Interviewer: We start with a 70-residue minibinder against the bacterial UPF0102 protein EPN18_03510.

Target: MTIDKITLGKRGEDEAEKFLKKLGYKIIERNYRCSFGEVDIIAKDNYTIVFFEVKTRSNDNYGSPKCAVDWRKQKKVMAAGSEYLSRKNLNDTLVRFDVISVEAKSGAMVIEHVKDAFEGEG

Starting design: QSLRLEFRKRFKTYEELLKEKRKIRRKLKKRNPDLSEKEFNRRYIFFMSPKRDDDGEIIFELSVLVRDED

Structure prediction before any mutation:
């Protein structure tokens, strides 16, 4: 892992957090980890706990990323989210799984928020 | 280590969702009488999510996933 990838990933999560705060989310935790997986950002949107996967991309020389199988990562994030809810006694709480996409383009960060990104269907 | 969808349904109210969640939970526990509470909760994952219908009204979705570990 190069220093550029570590720095970009940390910048991407920081930018995602700033973006979410501007939208009115209350940030609860970052980089939650358990034996089943990890969650990049956990936040509250009114009465709903939202688990975020933050995707950062900085490498334009690879062309368009093809479909990495995000469903496998989705399953790990969902498993970690379930463990978080159990550990915090929040099992009857409304939840949502979102993606924040952060792209580094010409030194700027372009952010896209995809709500309900883990539902599989419309 | 796979996680697969066992059940998904949408309800007009949170209370309807909770009633169905309890019903499904009892049914699954009856099918798995030898699982401890901890083992059951590890095997069966329940998510309750707000959604919007075609008219933009808030509705509620119950998802039940099963962790398979062969």
């Amino acid at each position: 892992m190069t220093i550029d990838k570590i720095t970009l990933g940390k910048r991407g999560e920081d930018e995602a957090e700033k973006f979410l705060k501007k939208l009115g989310y209350k940030i609860i935790e970052r980089n939650y980890r358990c034996s089943f997986g990890e969650v990049d950002i956990i936040a509250k949107d009114n009465y709903t706990i939202v688990f975020f996967e933050v995707k950062t991309r900085s490498n334009d020389n690879y062309g368009s990323p093809k479909c990495a199988v995000d469903w496998r990562k989705q399953k790990k994030v969902m498993a970690a989210g379930s463990e978080y809810l159990s550990r915090k006694n929040l099992n009857d709480t409304l939840v949502r799984f979102d993606v924040i996409s952060v792209e580094a383009k010409s030194g700027a960060m372009v952010i896209e928020h995809v709500k309900d990104a883990f539902e599989g269907e419309g | 280590q796979s996680l697969r969808l066992e059940f998904r349904k949408r309800f007009k109210t949170y209370e309807e969702l909770l009633k169905e969640k309890r019903k499904i939970r009892r049914k699954l526990k009856k099918r798995n009488p030898d699982l401890s509470e901890k083992e059951f909760n590890r095997r069966y994952i329940f998510f309750m999510s707000p959604k919007r219908d075609d008219d933009g009204e808030i509705i509620f979705e119950l998802s039940v996933l099963v962790r398979d570990e062969d």

How does it sit?

Designer: Its second strand pairs with the target's backbone at Val95, while binder Phe47 nestles among target Met78, Ser82, Leu85, Val95 and Phe97. Its first helix meets the target loop around Asp92. All structures and outcomes here are computed, with no experimental check.

Interviewer: The first round is Arg42His + Lys51Tyr. Arg42 rests on target Phe36, and Lys51 forms salt bridges with target Asp116 and Glu119. Would this variant bind less well?

Designer: Yes, less well, by prediction. His42 still meets Phe36, but Tyr51 only leans on Asp116. Losing the charge pairing probably hurts, though the replacements aren't separated.

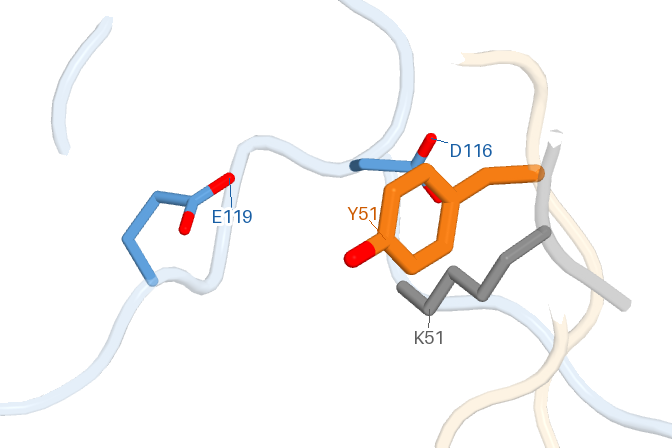
Lys51Tyr beside target Asp116 and Glu119, with the old side chain gray, the new orange and target residues blue. Only one of the repeated predictions is pictured each time, with dashes for its possible hydrogen bonds; the description keeps to bonds found in a majority of the models.

Interviewer: Met48 lies against target Asp92 and Thr93 and pairs its backbone with Val95. Does Met48Gln weaken or strengthen the grip?

Designer: Neither, the predicted grip is essentially unchanged, so Met48 stays. Glutamine keeps the pairing and hydrogen-bonds to the target backbone from Asn91 to Thr93. Those bonds may merely replace ones to water.

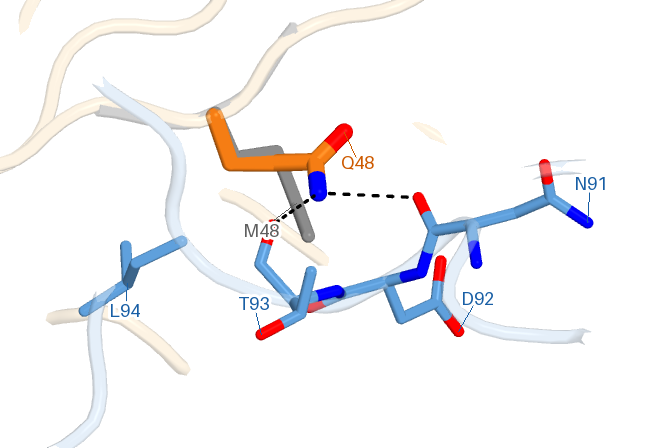
Met48Gln with target Asn91, Asp92, Thr93 and Leu94.

Interviewer: Ile45 touches target Ser82, and Arg67 touches target Phe36. Which way does Ile45Leu + Arg67His shift affinity?

Designer: Upward, in the prediction, and this becomes the working design. Leu45 reaches target Ala79 as well as Ser82, while His67 only grazes Ala79. Leucine may fit that helix face better, but either replacement could be responsible.

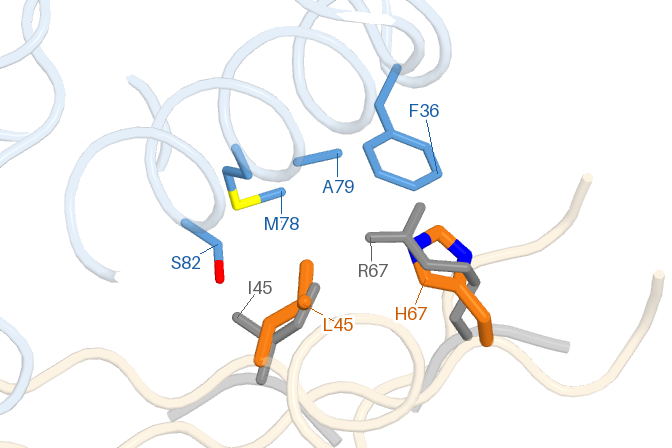
Ile45Leu + Arg67His with target Phe36, Met78, Ala79 and Ser82.

Interviewer: Leu3 contacts target Lys75, and Phe47 fills its largely hydrophobic patch. Does Leu3Arg + Phe47Leu reduce binding?

Designer: Yes, predicted binding falls sharply, with no reliable placement of the binder. Leucine may underfill the patch, and arginine may be repelled by Lys75.

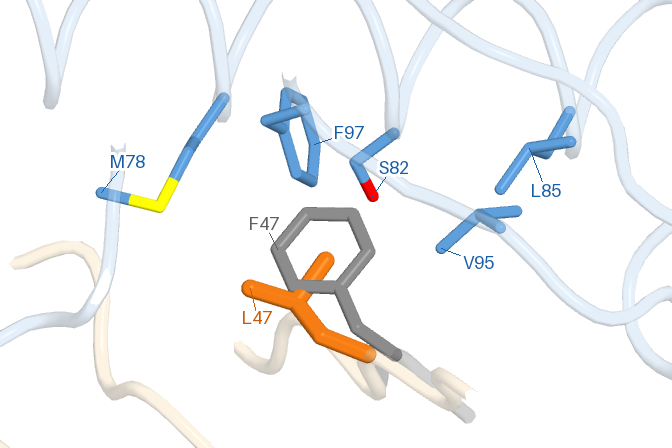
Phe47Leu, overlaid on the earlier pose, with target Met78, Ser82, Leu85, Val95 and Phe97.

Interviewer: Suppose we introduce Arg8Lys + Arg22Asn + Pro50Leu + Lys51Glu. Neither arginine has a steady contact, Pro50 sits on target Thr48 and Leu94, and Lys51 has its salt bridges. What happens?

Designer: Binding would probably weaken greatly. Leu50 keeps only Leu94, binder Ser49 loses its hydrogen bond to Val95, and Glu51 puts a negative charge beside Asp116. That repulsion is one plausible cause.

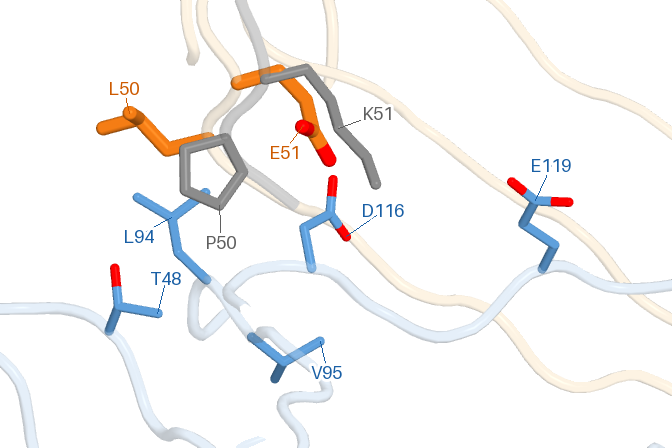
Pro50Leu + Lys51Glu with target Thr48, Leu94, Val95, Asp116 and Glu119.

Interviewer: Leu18 rests on target Asp92, and Val64 has no lasting contact. With Leu18Phe + Val64Ile, would binding get stronger?

Designer: No, it is predicted to weaken. Phe18 still meets Asp92 and Ile64 gains no partner, so the contacts don't explain the loss.

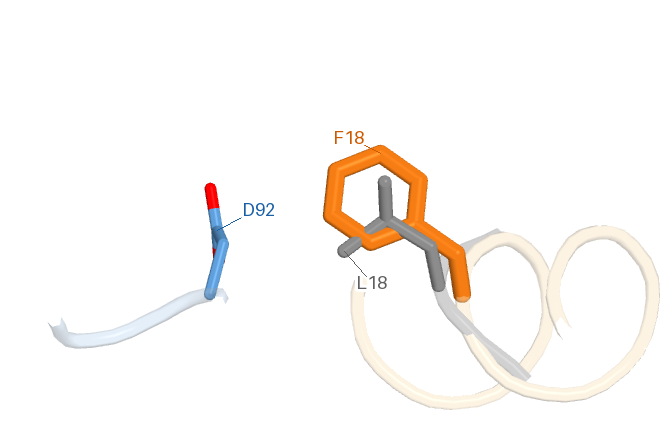
Leu18Phe beside target Asp92.

Interviewer: Leu65, on the third strand, just brushes target Met78. Would Leu65Tyr bind less well?

Designer: No, it is expected to bind better, and it joins the working design. Tyr65 settles against Met78. This replacement comes alone, so it earns the credit, probably because a broad ring covers the methionine better.

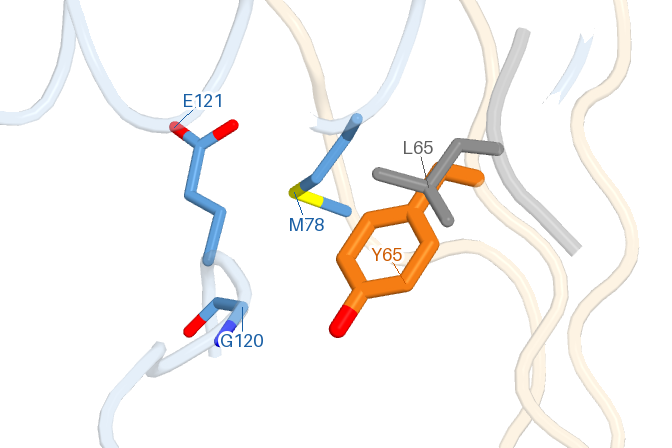
Leu65Tyr with target Met78, Gly120 and Glu121.

Interviewer: Next is Leu45Glu + Phe47Tyr + Ser49Ile + Tyr65Trp. The old residues touch target Ser82, the hydrophobic patch, the Val95 backbone and Met78, respectively. Weaker grip or stronger?

Designer: Far weaker, as modelled. The binder shifts, and none of these positions keeps a steady contact. Burying a charge or a hydroxyl may be costly, but no single culprit can be identified.

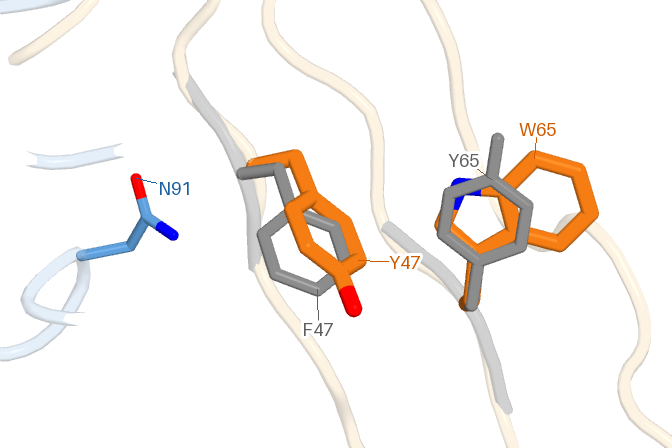
Phe47Tyr + Tyr65Trp with target Asn91, the old binder overlaid on the new pose.

Interviewer: Gln1 skims target Trp71, Arg72 and Lys75, and Leu5 has no steady partner. Lys21 bonds to target Asn91 and Asp92, and Phe60 lies on target Leu94. Where does Gln1Met + Leu5Arg + Lys21Tyr + Phe60Trp take affinity?

Designer: Steeply downward, by prediction. Met1 moves to target Phe36 and Trp60 keeps Leu94. Tyr21 hydrogen-bonds to Asp92 but cannot form a salt bridge, and binder Tyr14 and Leu18 both lose Asp92. The first helix seems to loosen from that loop.

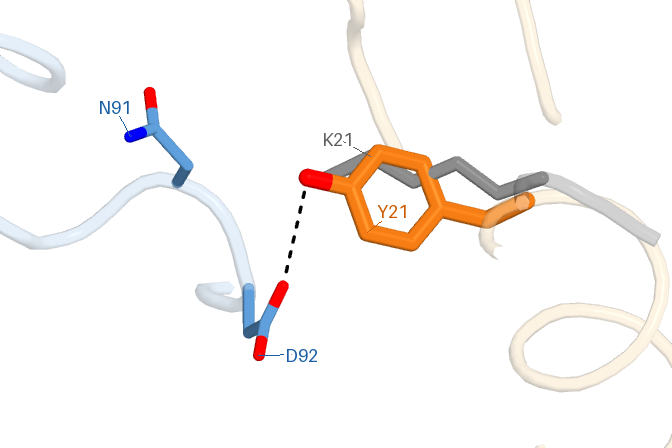
Lys21Tyr with target Asn91 and Asp92.

Interviewer: Tyr14 bonds to the target's Asp92 backbone and covers Leu94, and Met48 touches both residues. Arg4 and Ile24 have no regular contacts. Does Arg4Tyr + Tyr14Pro + Ile24Met + Met48Ala reduce binding?

Designer: Yes, predicted binding drops. Pro14 loses both contacts, and Ala48 keeps only the backbone pairing. The loop is less covered, and proline may also disturb the helix.

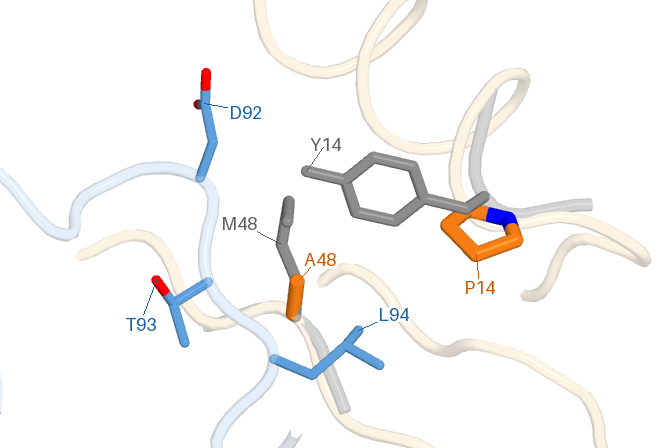
Met48Ala + Tyr14Pro with target Asp92, Thr93 and Leu94.

Interviewer: Suppose we make Leu3Ile + Leu18Ile + Lys21Val + Phe47Leu. Leu3 touches target Lys75 and Met78, Leu18 and Lys21 hold target Asp92, and Phe47 occupies its patch. What follows?

Designer: Binding would probably weaken drastically, and no trustworthy pose emerges. Both Phe47Leu variants end this way, which suggests the ring matters, although neither isolates it.

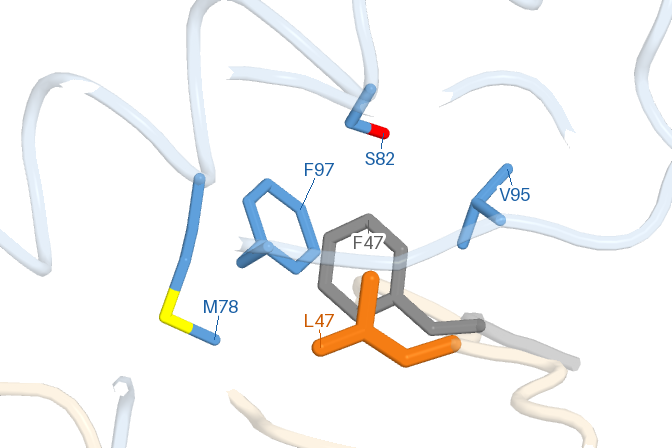
Phe47Leu, superposed on the earlier pose, with target Met78, Ser82, Val95 and Phe97.

Interviewer: Gln1 skims the target helix around Lys75, Arg42 rests on target Phe36, Ser49 bonds to the Val95 backbone, and Ile59 has no steady contact. Would Gln1Gly + Arg42Asp + Ser49Thr + Ile59Val bind more strongly?

Designer: Yes, in the prediction, and all four enter the working design. Gly1's backbone hydrogen-bonds to Lys75, Asp42 keeps Phe36, and Thr49 retains its bond while adding contact with target Arg96. Binder Leu3 also reaches target Trp71, and binder Asn41 bonds to target Ser86. Threonine suits strands and keeps the hydroxyl, so it may contribute.

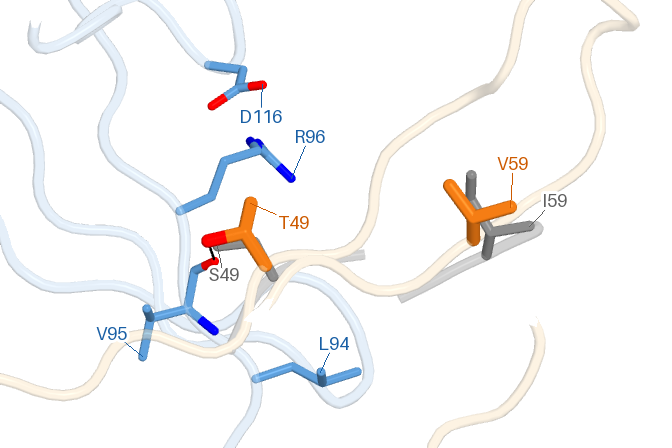
Ser49Thr + Ile59Val with target Leu94, Val95, Arg96 and Asp116.

Interviewer: Met48 lies along target Asp92 and Thr93, and Glu69 touches target Phe36. Would Met48Ser + Glu69Leu bind less well?

Designer: No, about as well, by prediction, and neither is kept. Leu69 still meets Phe36, Ser48 retains only the backbone pairing, and Thr49 loses Arg96. Methionine's side chain appears dispensable, unless Leu69 compensates.

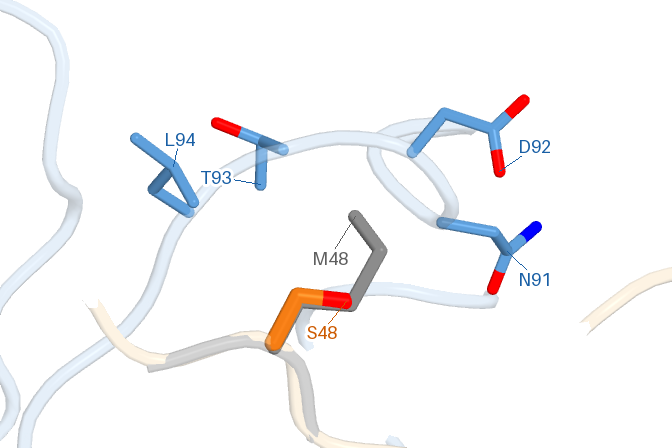
Met48Ser with target Asn91, Asp92, Thr93 and Leu94.

Interviewer: Gly1 bonds to target Lys75, and Met48 still lines the target loop. Does Gly1Glu + Met48Tyr weaken or strengthen the grip?

Designer: It greatly weakens the modelled grip. Glu1 finds no steady partner. Tyr48 keeps the pairing and bonds to target Asn91, but binder Lys21 loses its own bond there, and the Trp71 and Ser86 contacts disappear. The ring may crowd the loop, or the terminal change may be responsible.

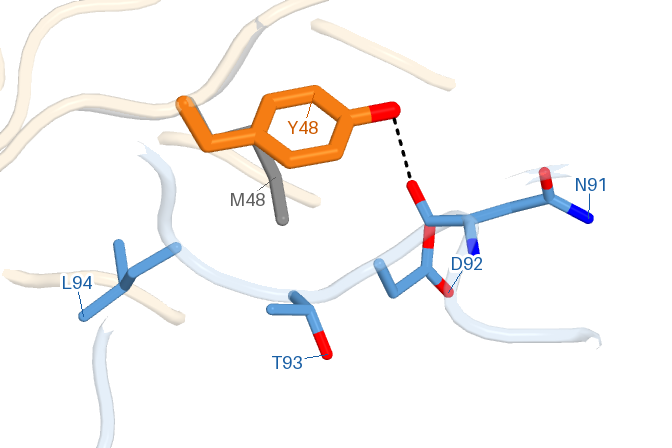
Met48Tyr with target Asn91, Asp92, Thr93 and Leu94.

Interviewer: Arg8 grazes target Glu119, Asp42 touches target Phe36, and Tyr14 and Met48 hold the Asp92 loop. Which direction does affinity take with Arg8Leu + Tyr14Leu + Asp42Ile + Met48Ser?

Designer: It likely drops. Leu14 loses the hydrogen bond and hardly reaches Leu94. Ile42 keeps Phe36, but binder His67 and Glu69 let go of it. Since Ser48 is tolerated in an earlier round, losing Tyr14 is a likelier cause, though unproven.

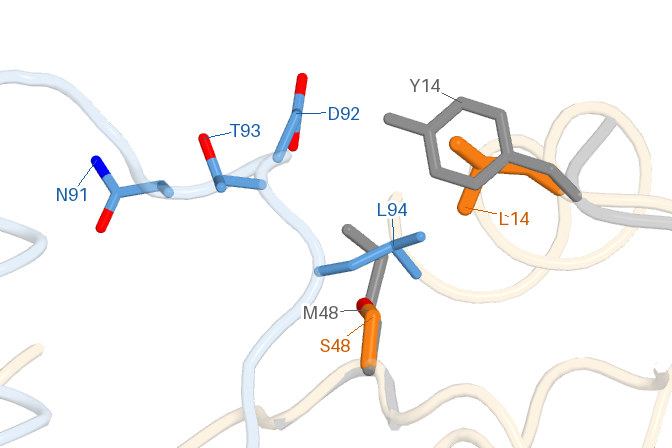
Met48Ser + Tyr14Leu with target Asn91, Asp92, Thr93 and Leu94.

Interviewer: Phe60 lies on target Leu94. Does Phe60Leu reduce binding?

Designer: No, predicted binding holds, though Phe60 stays. Leu60 keeps the contact and binder Met48 now touches Leu94 too, so an aromatic ring seems unnecessary here.

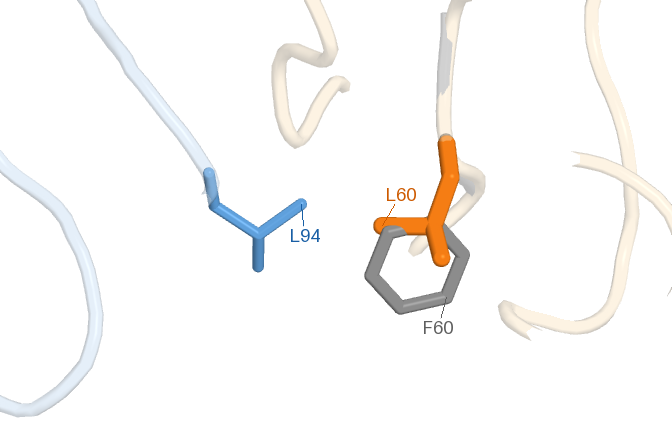
Phe60Leu beside target Leu94.

Interviewer: Leu18 and Met48 both touch target Asp92. Suppose they change together, as Leu18Phe + Met48Arg?

Designer: Binding would probably weaken severely, with no dependable pose to inspect. Two larger side chains may overcrowd the same loop, despite arginine's favorable charge.

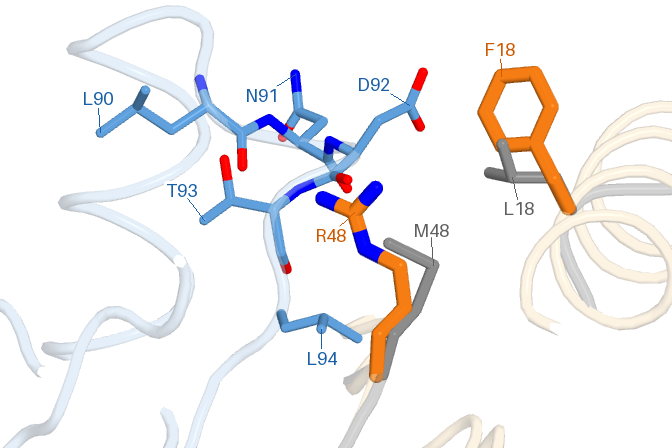
Met48Arg + Leu18Phe, overlaid on the earlier pose, with target Leu90 through Leu94.

Interviewer: Which design comes out best overall?

Designer: The one carrying Gln1Gly + Arg42Asp + Ile45Leu + Ser49Thr + Ile59Val + Leu65Tyr + Arg67His. It is predicted to bind far better than the start, with a confidently modelled interface.

Final design: GSLRLEFRKRFKTYEELLKEKRKIRRKLKKRNPDLSEKEFNDRYLFFMTPKRDDDGEIVFELSVYVHDED

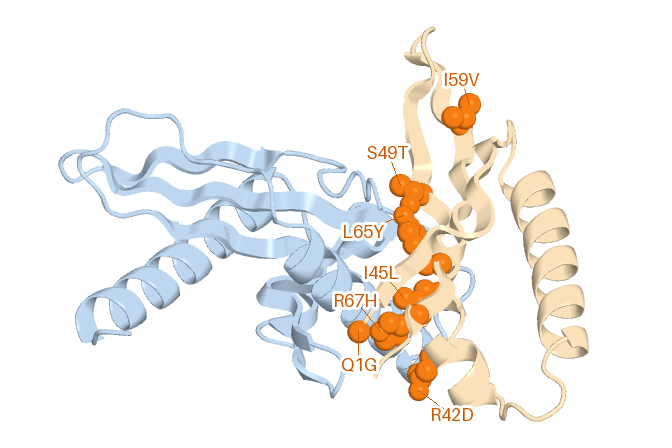
The final complex, target pale blue and binder pale orange, with side chains that differ from the start as orange spheres.

Interviewer: So what does this target want?

Designer: The predictions favor a strand paired with target Val95, with a small hydroxyl side chain at binder position 49 and proline at 50. They favor hydrophobic cover for the target helix bearing Met78: Phe47 at the center, with Leu3, Leu45 and Tyr65 around it. Binder Tyr14, Leu18 and Lys21 hold the Asp92 loop, and Lys51 supplies positive charge beside target Asp116.

Position 48 accepts glutamine and apparently serine, and position 60 accepts leucine. The predictions argue against replacing Phe47 or Tyr14, removing either lysine's charge, or adding bulk at 18 and 48, though those warnings all rest on combined replacements.